# A two-helix minibinder on an ArnR1-like protein

The binder covers a largely helical surface, with nonpolar side chains lying among charged ones, on the ArnR1-like winged helix-turn-helix domain-containing protein from Aeropyrum.

Target sequence: MLEVARRSRVEIIIDVLEALQDEGPMTPTRLATVANMPYDRLQTVLEPLVAKGLVRVRDMGRSKQVEITREGVRALHDLKRVRRLLSDLGFA

Starting minibinder: NEIEEFKRKIEELKRAVSRLEEYFNGDEEEEEEEEEEEEEESYDAFLRDLREYLESALRRAYRRLAELEAAAQ

Computed backbone of the complex, before any changes:
Amino acid sequence: MLEVARRSRVEIIIDVLEALQDEGPMTPTRLATVANMPYDRLQTVLEPLVAKGLVRVRDMGRSKQVEITREGVRALHDLKRVRRLLSDLGFA
Amino acid sequence: NEIEEFKRKIEELKRAVSRLEEYFNGDEEEEEEEEEEEEEESYDAFLRDLREYLESALRRAYRRLAELEAAAQ
């Protein structure tokens, strides 16, 4: 509702990782929808997350499945903590 | 008191940011790579912007703390 269209990079990563944690593995197309961003934007976000081992892409032949890794779950927890602390300190 | 609580939250934020940097900088040393600039810029640009955002937030938090402390004197 309020600032959905202008999320910080912390919020963007949280939305991607949280979608994967809550709903399990999914295609990049569905993930873009759940995380409320265009497909091209999602690919830009996914590349570094895959490179750093926070998510994994599995090739299922006719489709690809994105899933969160154990390291990604830890990063998600710390991202949420940062978001909360920024909010508590009066920053968004 | 509000100033002391603000200080504690800043310290928590600093530690949380440090943990986040471990995930995104990985096990590799930050200064040991000087590879192809194009490849590094391809996906490290997003991570660099994330790091700059977090560092900027910390600087603003410390500035706000200094203002609060000055006002209390």

All structures and outcomes here are computed, and no experiment confirms them. Each design modifies, and is compared with, the best so far: the incumbent. Replaced residues always belong to the binder, and the partners they touch to the target.

## Around the target's Arg9

Would you expect Phe46Ala with Asp49Glu to help the binder engage? Phe46 packs against target Arg9, Ile13 and Val45; Asp49 forms a salt bridge with that arginine.

Result: No, predicted engagement suffers greatly. Both new residues only graze the target, so losing the ring and the bridge probably explains it.

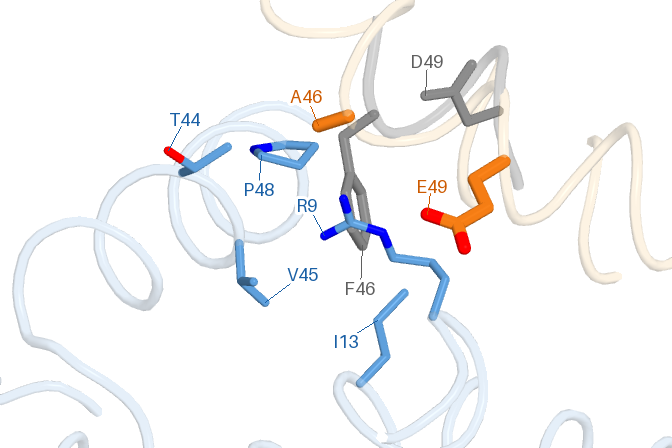
Phe46Ala and Asp49Glu by target Arg9, Ile13 and Val45, with old side chains gray, new ones orange and target residues blue. Each close-up shows one of several predicted models, with close polar atoms joined by dashes; only those that persist from model to model count as bonds in the text.

What would you expect from Ile10Tyr, Glu12Lys and Phe46Asn? Besides Phe46, these alter the residues touching target Leu89 (Ile10) and pairing with Arg81 (Glu12).

Result: Expect weaker binding. Tyr10 hardly reaches Leu89, lysine cannot pair with Arg81, and Asn46 keeps only Arg9. Any of these could contribute.

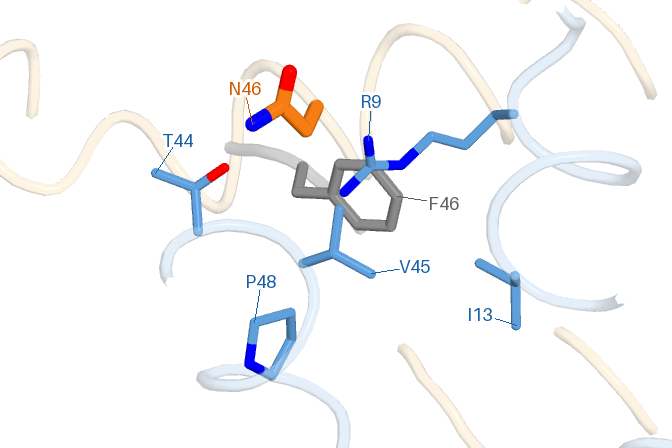
Phe46Asn by target Arg9, Ile13 and Val45.

How do Asp49Thr and Leu50Ile affect affinity? Both original residues touch target Arg9, and Leu50 also meets Val10.

Result: Predicted affinity decreases. Ile50 now lies against Val10 and Ile13, while neutral Thr49 touches Arg9 without a salt bridge, a plausible cost.

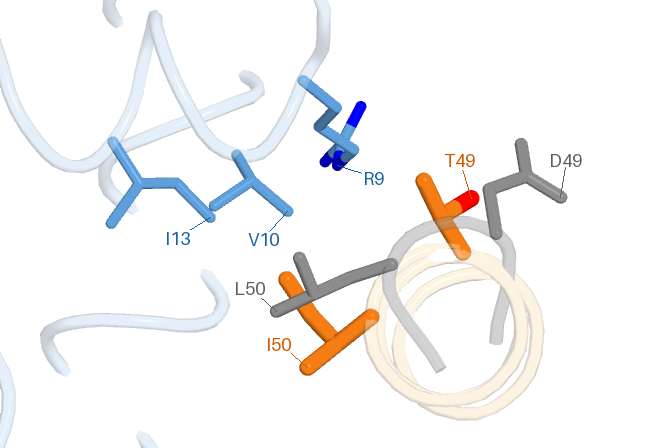
Leu50Ile and Asp49Thr by target Arg9, Val10 and Ile13.

## Along the two binder helices

Should Lys9Arg, Ala16Ile and Phe46Ser help? Lys9 pairs with target Asp88, Ala16 brushes Val82 and Leu85, and Phe46 covers Ile13 and Val45.

Result: No, they should hinder binding. The binder's new arginine keeps the bridge, and Ile16 gains Asp78, Arg81 and Val82. Ser46 makes little contact, which may outweigh those gains.

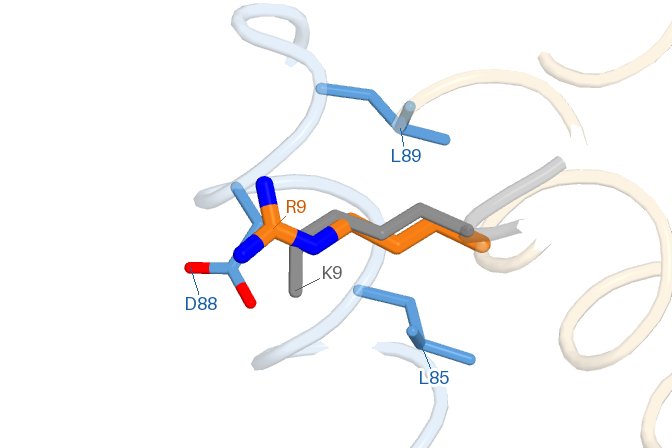
Lys9Arg by target Leu85, Asp88 and Leu89.

What happens with Ala16Tyr and Leu50Tyr? Ala16 sits just off target Val82, and Leu50 rests on Arg9 and Val10.

Result: Expect much weaker binding. No reliable arrangement of the complex emerges; two bulky rings may crowd the interface.

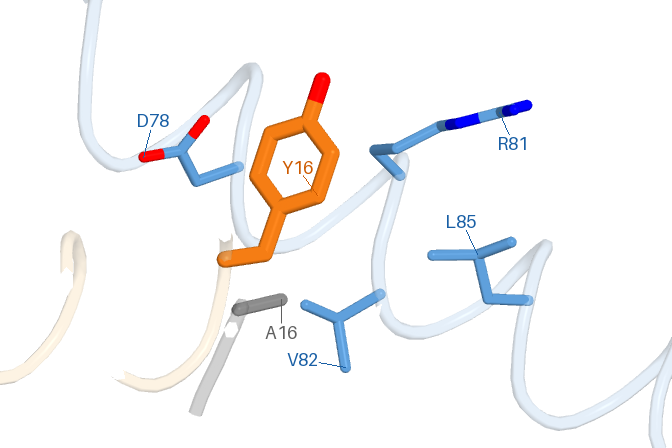
Ala16Tyr by target Asp78, Arg81, Val82 and Leu85.

What do Leu20Phe, Asn25Gln and Tyr43Ile do to affinity? Leu20 contacts target Asp78, Leu79 and Val82, Asn25 grazes Lys52, and Tyr43 covers Glu47, Pro48 and Ala51.

Result: Predicted affinity falls sharply. Phe20 loses Val82, Ile43 loses Ala51, and Gln25 changes little. Binder Tyr23 also stops packing against Glu71 and Asp78, so the larger ring may disturb its neighbour.

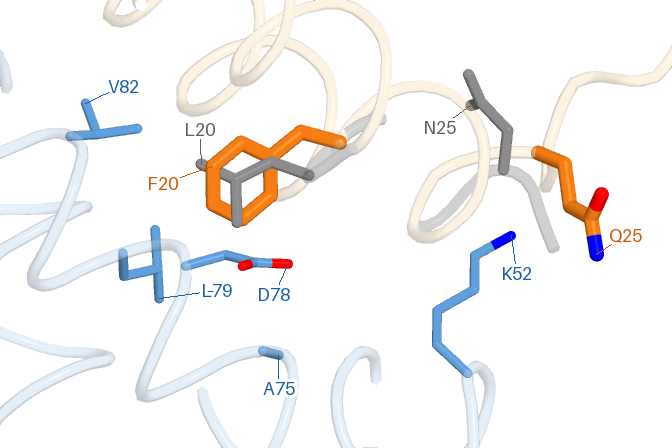
Leu20Phe and Asn25Gln by target Lys52, Asp78, Leu79 and Val82.

Would Glu12Ile, Ala16Ser and Phe24Asp aid engagement? Glu12 pairs with target Arg81, Ala16 skims Val82, and Phe24 nestles against Ile13, Leu49 and Leu54.

Result: No, they should hinder it severely. The binder's placement becomes uncertain. Putting a charge into the nonpolar site of Phe24 is one likely cause.

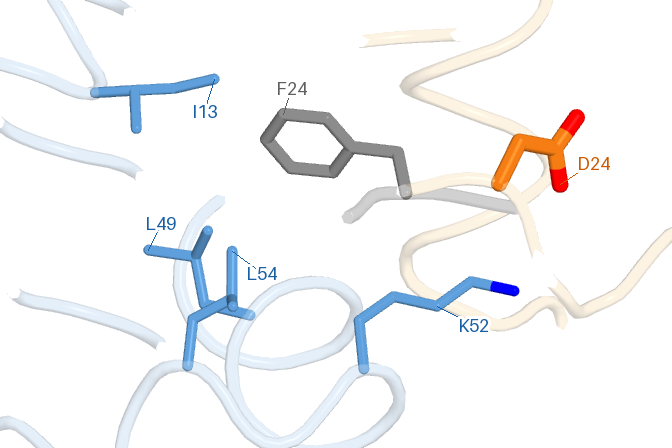
Phe24Asp, with the variant overlaid on the earlier pose, by target Ile13, Leu49 and Leu54.

## From the target's C-terminal end to its centre

What would you expect from Phe6Met, Ile10Ser and Ala61Asp? Phe6 and Ile10 both touch target Leu89, and Ala61 touches Phe91.

Result: Expect far weaker binding, with no dependable pose. Serine and aspartate are probably poor partners for this greasy patch.

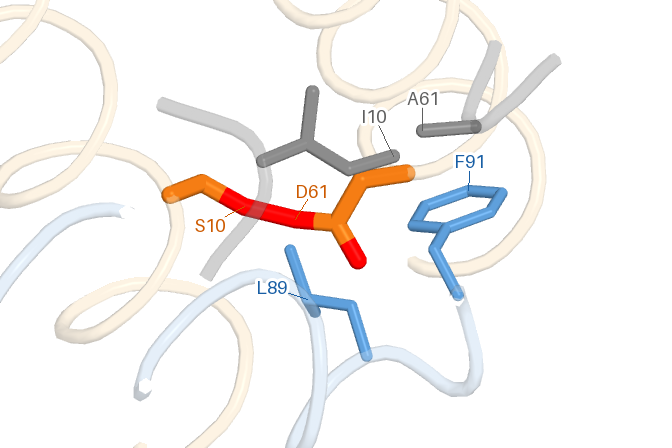
Ile10Ser and Ala61Asp by target Leu89 and Phe91.

How does affinity respond to Leu50Tyr with Arg60Ile? Leu50 meets target Arg9 and Val10, while Arg60 leans on Phe91.

Result: Modelled affinity decreases. Ile60 retains Phe91, but Tyr50 loses Arg9 and binder Phe24 slips off Ile13. The ring may force a less favourable fit.

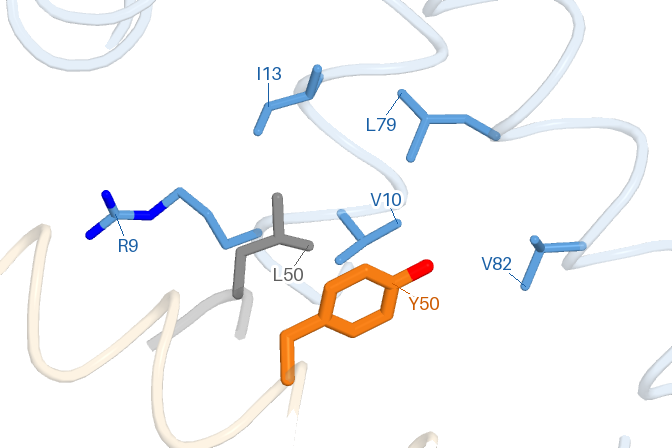
Leu50Tyr by target Arg9, Val10 and Ile13.

Should Leu13His and Leu47Pro help? Leu13 sits among target Leu85, Leu86 and Leu89, and Leu47 touches Pro48.

Result: No, predicted binding is much poorer, and the pose is unresolved. Histidine brings polarity to a leucine cluster and proline tends to break helices; either could be responsible.

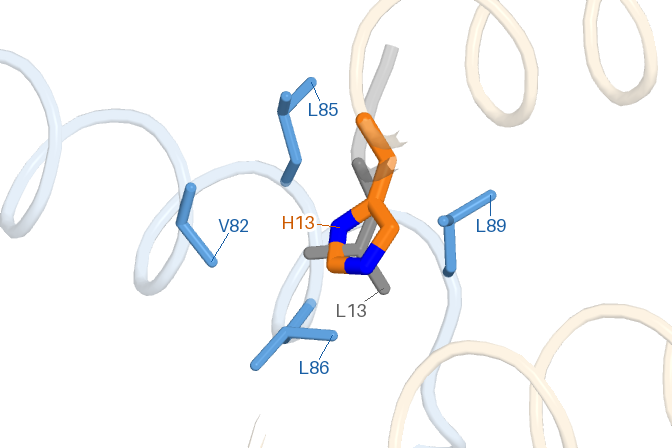
Leu13His by target Leu85, Leu86 and Leu89.

What follows from Phe46Leu, Arg60Gln and Ala61Met? Phe46 spans target Arg9, Ile13 and Val45; the other two contact Phe91.

Result: Expect weaker binding. Gln60 and Met61 keep Phe91, and Met61 adds Leu89, but binder Ile10 and Leu13 lose that leucine. Leu46 misses Ile13 and Val45, suggesting that nonpolar character alone is insufficient there.

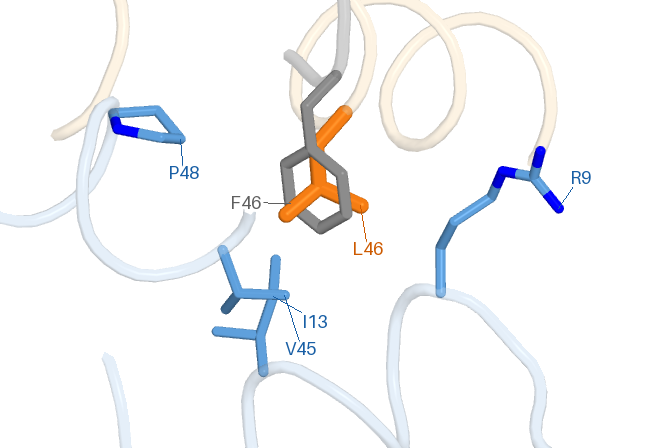
Phe46Leu by target Arg9, Ile13, Val45 and Pro48.

What is the effect of Lys9His, Val17Ile and Arg60Ile? Lys9 bridges to target Asp88, Val17 grazes Val82, and Arg60 touches Phe91.

Result: Computed affinity drops, and the binder shifts. His9 touches only Leu85, Ile17 has no stable partner, and Ile60 keeps Phe91. The missing salt bridge may contribute.

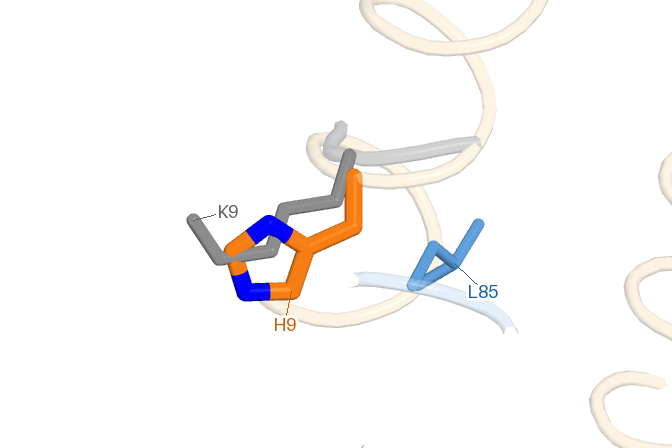
Lys9His by target Leu85, with the old binder overlaid on the new pose.

Would Lys9Glu, Tyr23Trp and Ala61Val help? Lys9 pairs with target Asp88, and Ala61 meets Phe91. Tyr23 packs against Leu54, Glu71, Arg74 and Ala75 and hydrogen-bonds to Asp78.

Result: No, they should hinder engagement badly, and no trustworthy pose appears. Glu9 may repel Asp88, and tryptophan lacks tyrosine's hydroxyl.

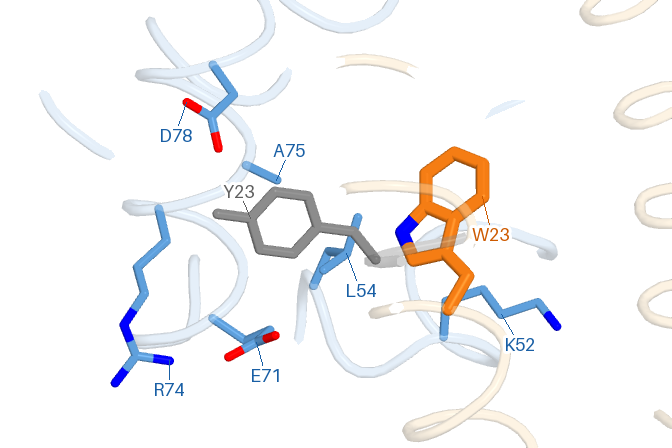
Lys9Glu's companion Tyr23Trp, with the variant overlaid on the earlier pose, by target Leu54, Arg74 and Asp78.

## The second helix and its partners

What would you expect from Leu47Val, Asp49Tyr and Arg60Tyr? The originals touch target Pro48, Arg9 and Phe91, respectively.

Result: Expect weaker binding. Tyr60 gains a hydrogen bond to the Gly90 backbone, and Tyr49 packs against Arg9 and Val10. These apparently fail to repay the lost salt bridge and Val47's detachment from Pro48.

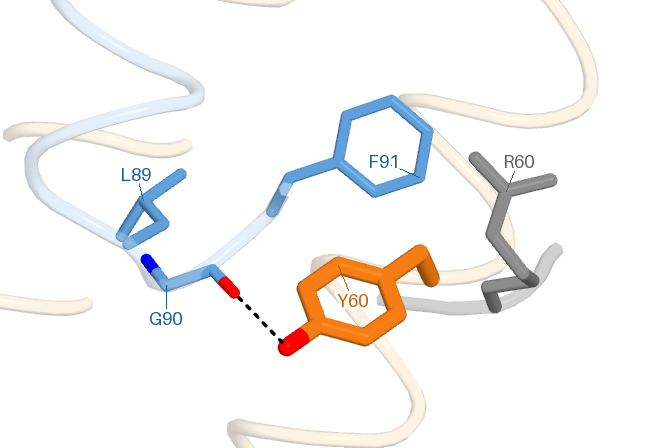
Arg60Tyr by target Leu89, Gly90 and Phe91.

How do Lys9Arg and Phe46Asn together affect affinity? Lys9 pairs with target Asp88, and Phe46 covers Arg9, Ile13 and Val45.

Result: Predicted affinity decreases. This time the bridge to Asp88 disappears. Asn46 hydrogen-bonds to the Thr44 backbone, seemingly a poor exchange for aromatic packing.

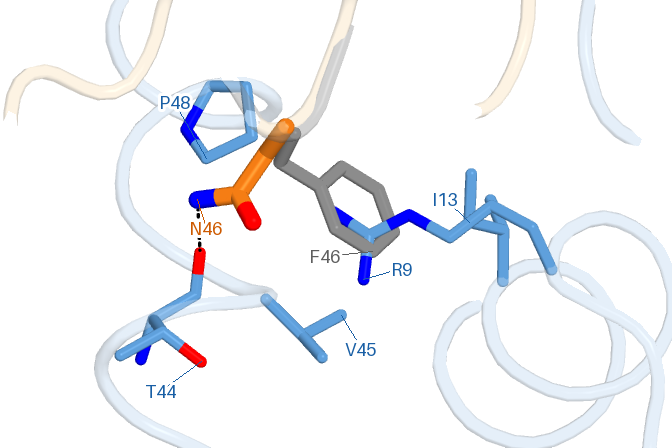
Phe46Asn by target Ile13, Thr44 and Val45.

Should Tyr43Arg and Arg60Ala help? Tyr43 lies over target Glu47, Pro48 and Ala51, and Arg60 against Phe91.

Result: Yes, they should help, and this design becomes the incumbent. Ala60 still touches Phe91, while Arg43 only brushes Glu47. A positive charge near that glutamate may be favourable, but the contacts do not explain the gain.

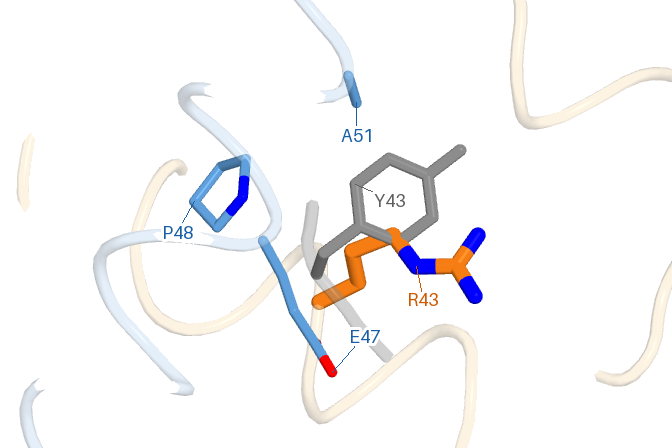
Tyr43Arg by target Glu47, Pro48 and Ala51.

## Near the target's Asp78 and Arg81

With Arg43 and Ala60 in place, what would Tyr23Val and Glu52Arg do? Tyr23 reaches from target Leu54 to Asp78; Glu52 has no stable partner.

Result: Expect much weaker binding. Val23 keeps only Leu54, and Arg52 finds no steady contact. Losing tyrosine's broad packing and hydrogen bond is the likelier cause.

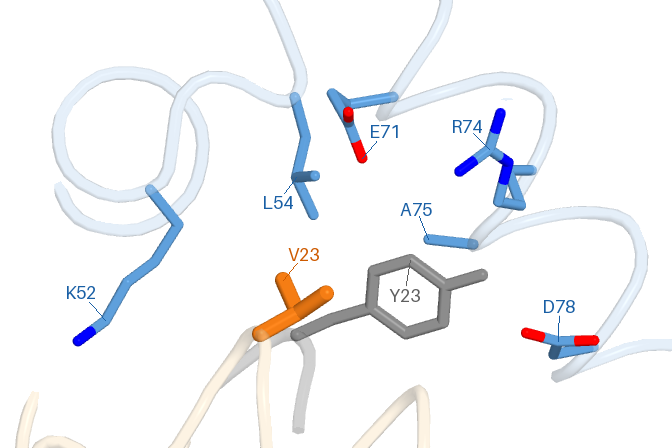
Tyr23Val by target Leu54, Glu71, Arg74 and Asp78.

How do Glu12Gln, Glu28Asn and Asp49Tyr change affinity? Glu12 and Asp49 pair with target Arg81 and Arg9, while Glu28 now has no steady partner.

Result: Predicted affinity falls steeply. Gln12 still touches Leu85 and Tyr49 touches Arg9, but both salt bridges vanish. A new bridge from binder Arg43 to Glu47 apparently cannot compensate.

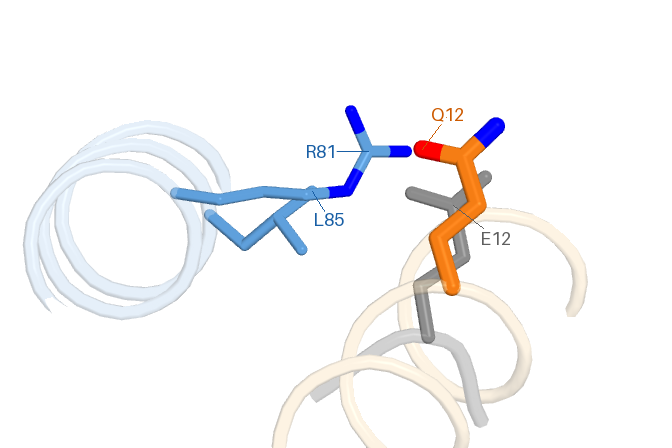
Glu12Gln by target Arg81 and Leu85.

Would Arg19Lys, Glu29Met and Ala61Val help? Arg19 pairs with target Asp78, Glu29 makes no lasting contact, and Ala61 touches Phe91.

Result: Yes, predicted binding improves, making this the incumbent. Lys19 touches Asp78 without a bridge, Met29 has no steady partner, and Val61 meets Leu89. Binder Ala16, Phe46 and Ala57 gain Arg81, Pro48 and Leu86, respectively. Better packing may be the reason, though no single replacement can be credited.

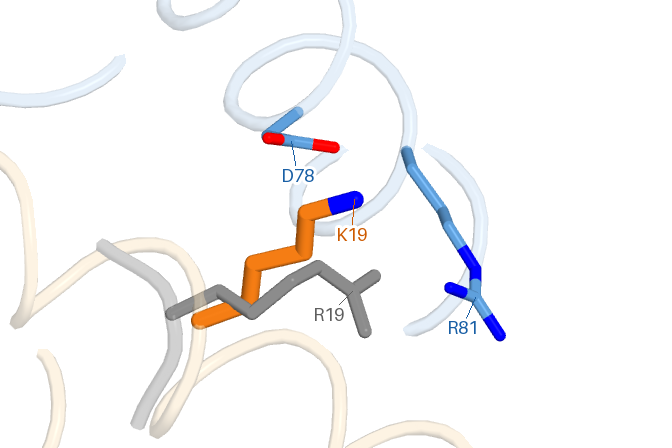
Arg19Lys by target Asp78 and Arg81.

## The whole interface

That last design is the best overall. It carries Arg19Lys, Glu29Met, Tyr43Arg, Arg60Ala and Ala61Val, has a confidently modelled interface, and is predicted to bind far better than the starting binder.

Final sequence: NEIEEFKRKIEELKRAVSKLEEYFNGDEMEEEEEEEEEEEESRDAFLRDLREYLESALRAVYRRLAELEAAAQ

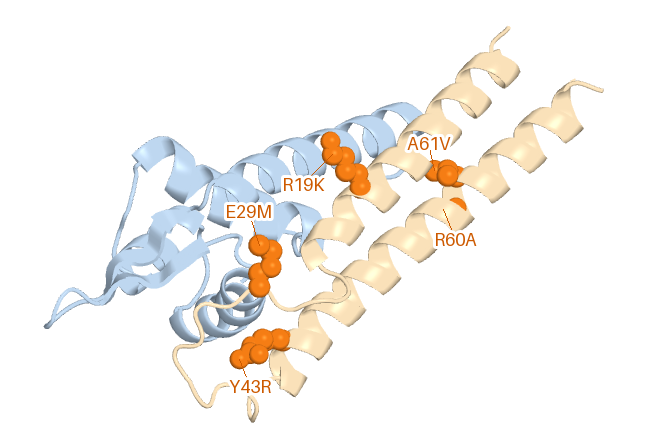
The final complex, with the target pale blue, the binder pale orange and side chains that differ from the start as orange spheres.

What does this target want? Since replacements always come in groups, the lessons are inferences. The predictions favor aromatic anchors on the binder: Phe46 over target Ile13 and Val45, Phe24 against Ile13 and Leu54, and Tyr23 with its hydrogen bond to Asp78. They favor nonpolar Phe6, Ile10 and Leu13 around target Leu89, and leucines at binder positions 20, 47 and 50.

Among charged residues, they favor binder Asp49 opposite target Arg9, Lys9 opposite Asp88, and Glu12 near Arg81, although that last bridge is absent from the final model. Arg43 suits the edge by target Glu47, and compact Ala60 and Val61 suit Phe91 and Leu89, though Val61 also appears in a much poorer design.

The predictions argue against shrinking the aromatic anchors, placing polar groups on the nonpolar patches, adding rings at binder positions 16, 20 or 50, and putting proline in a contact helix.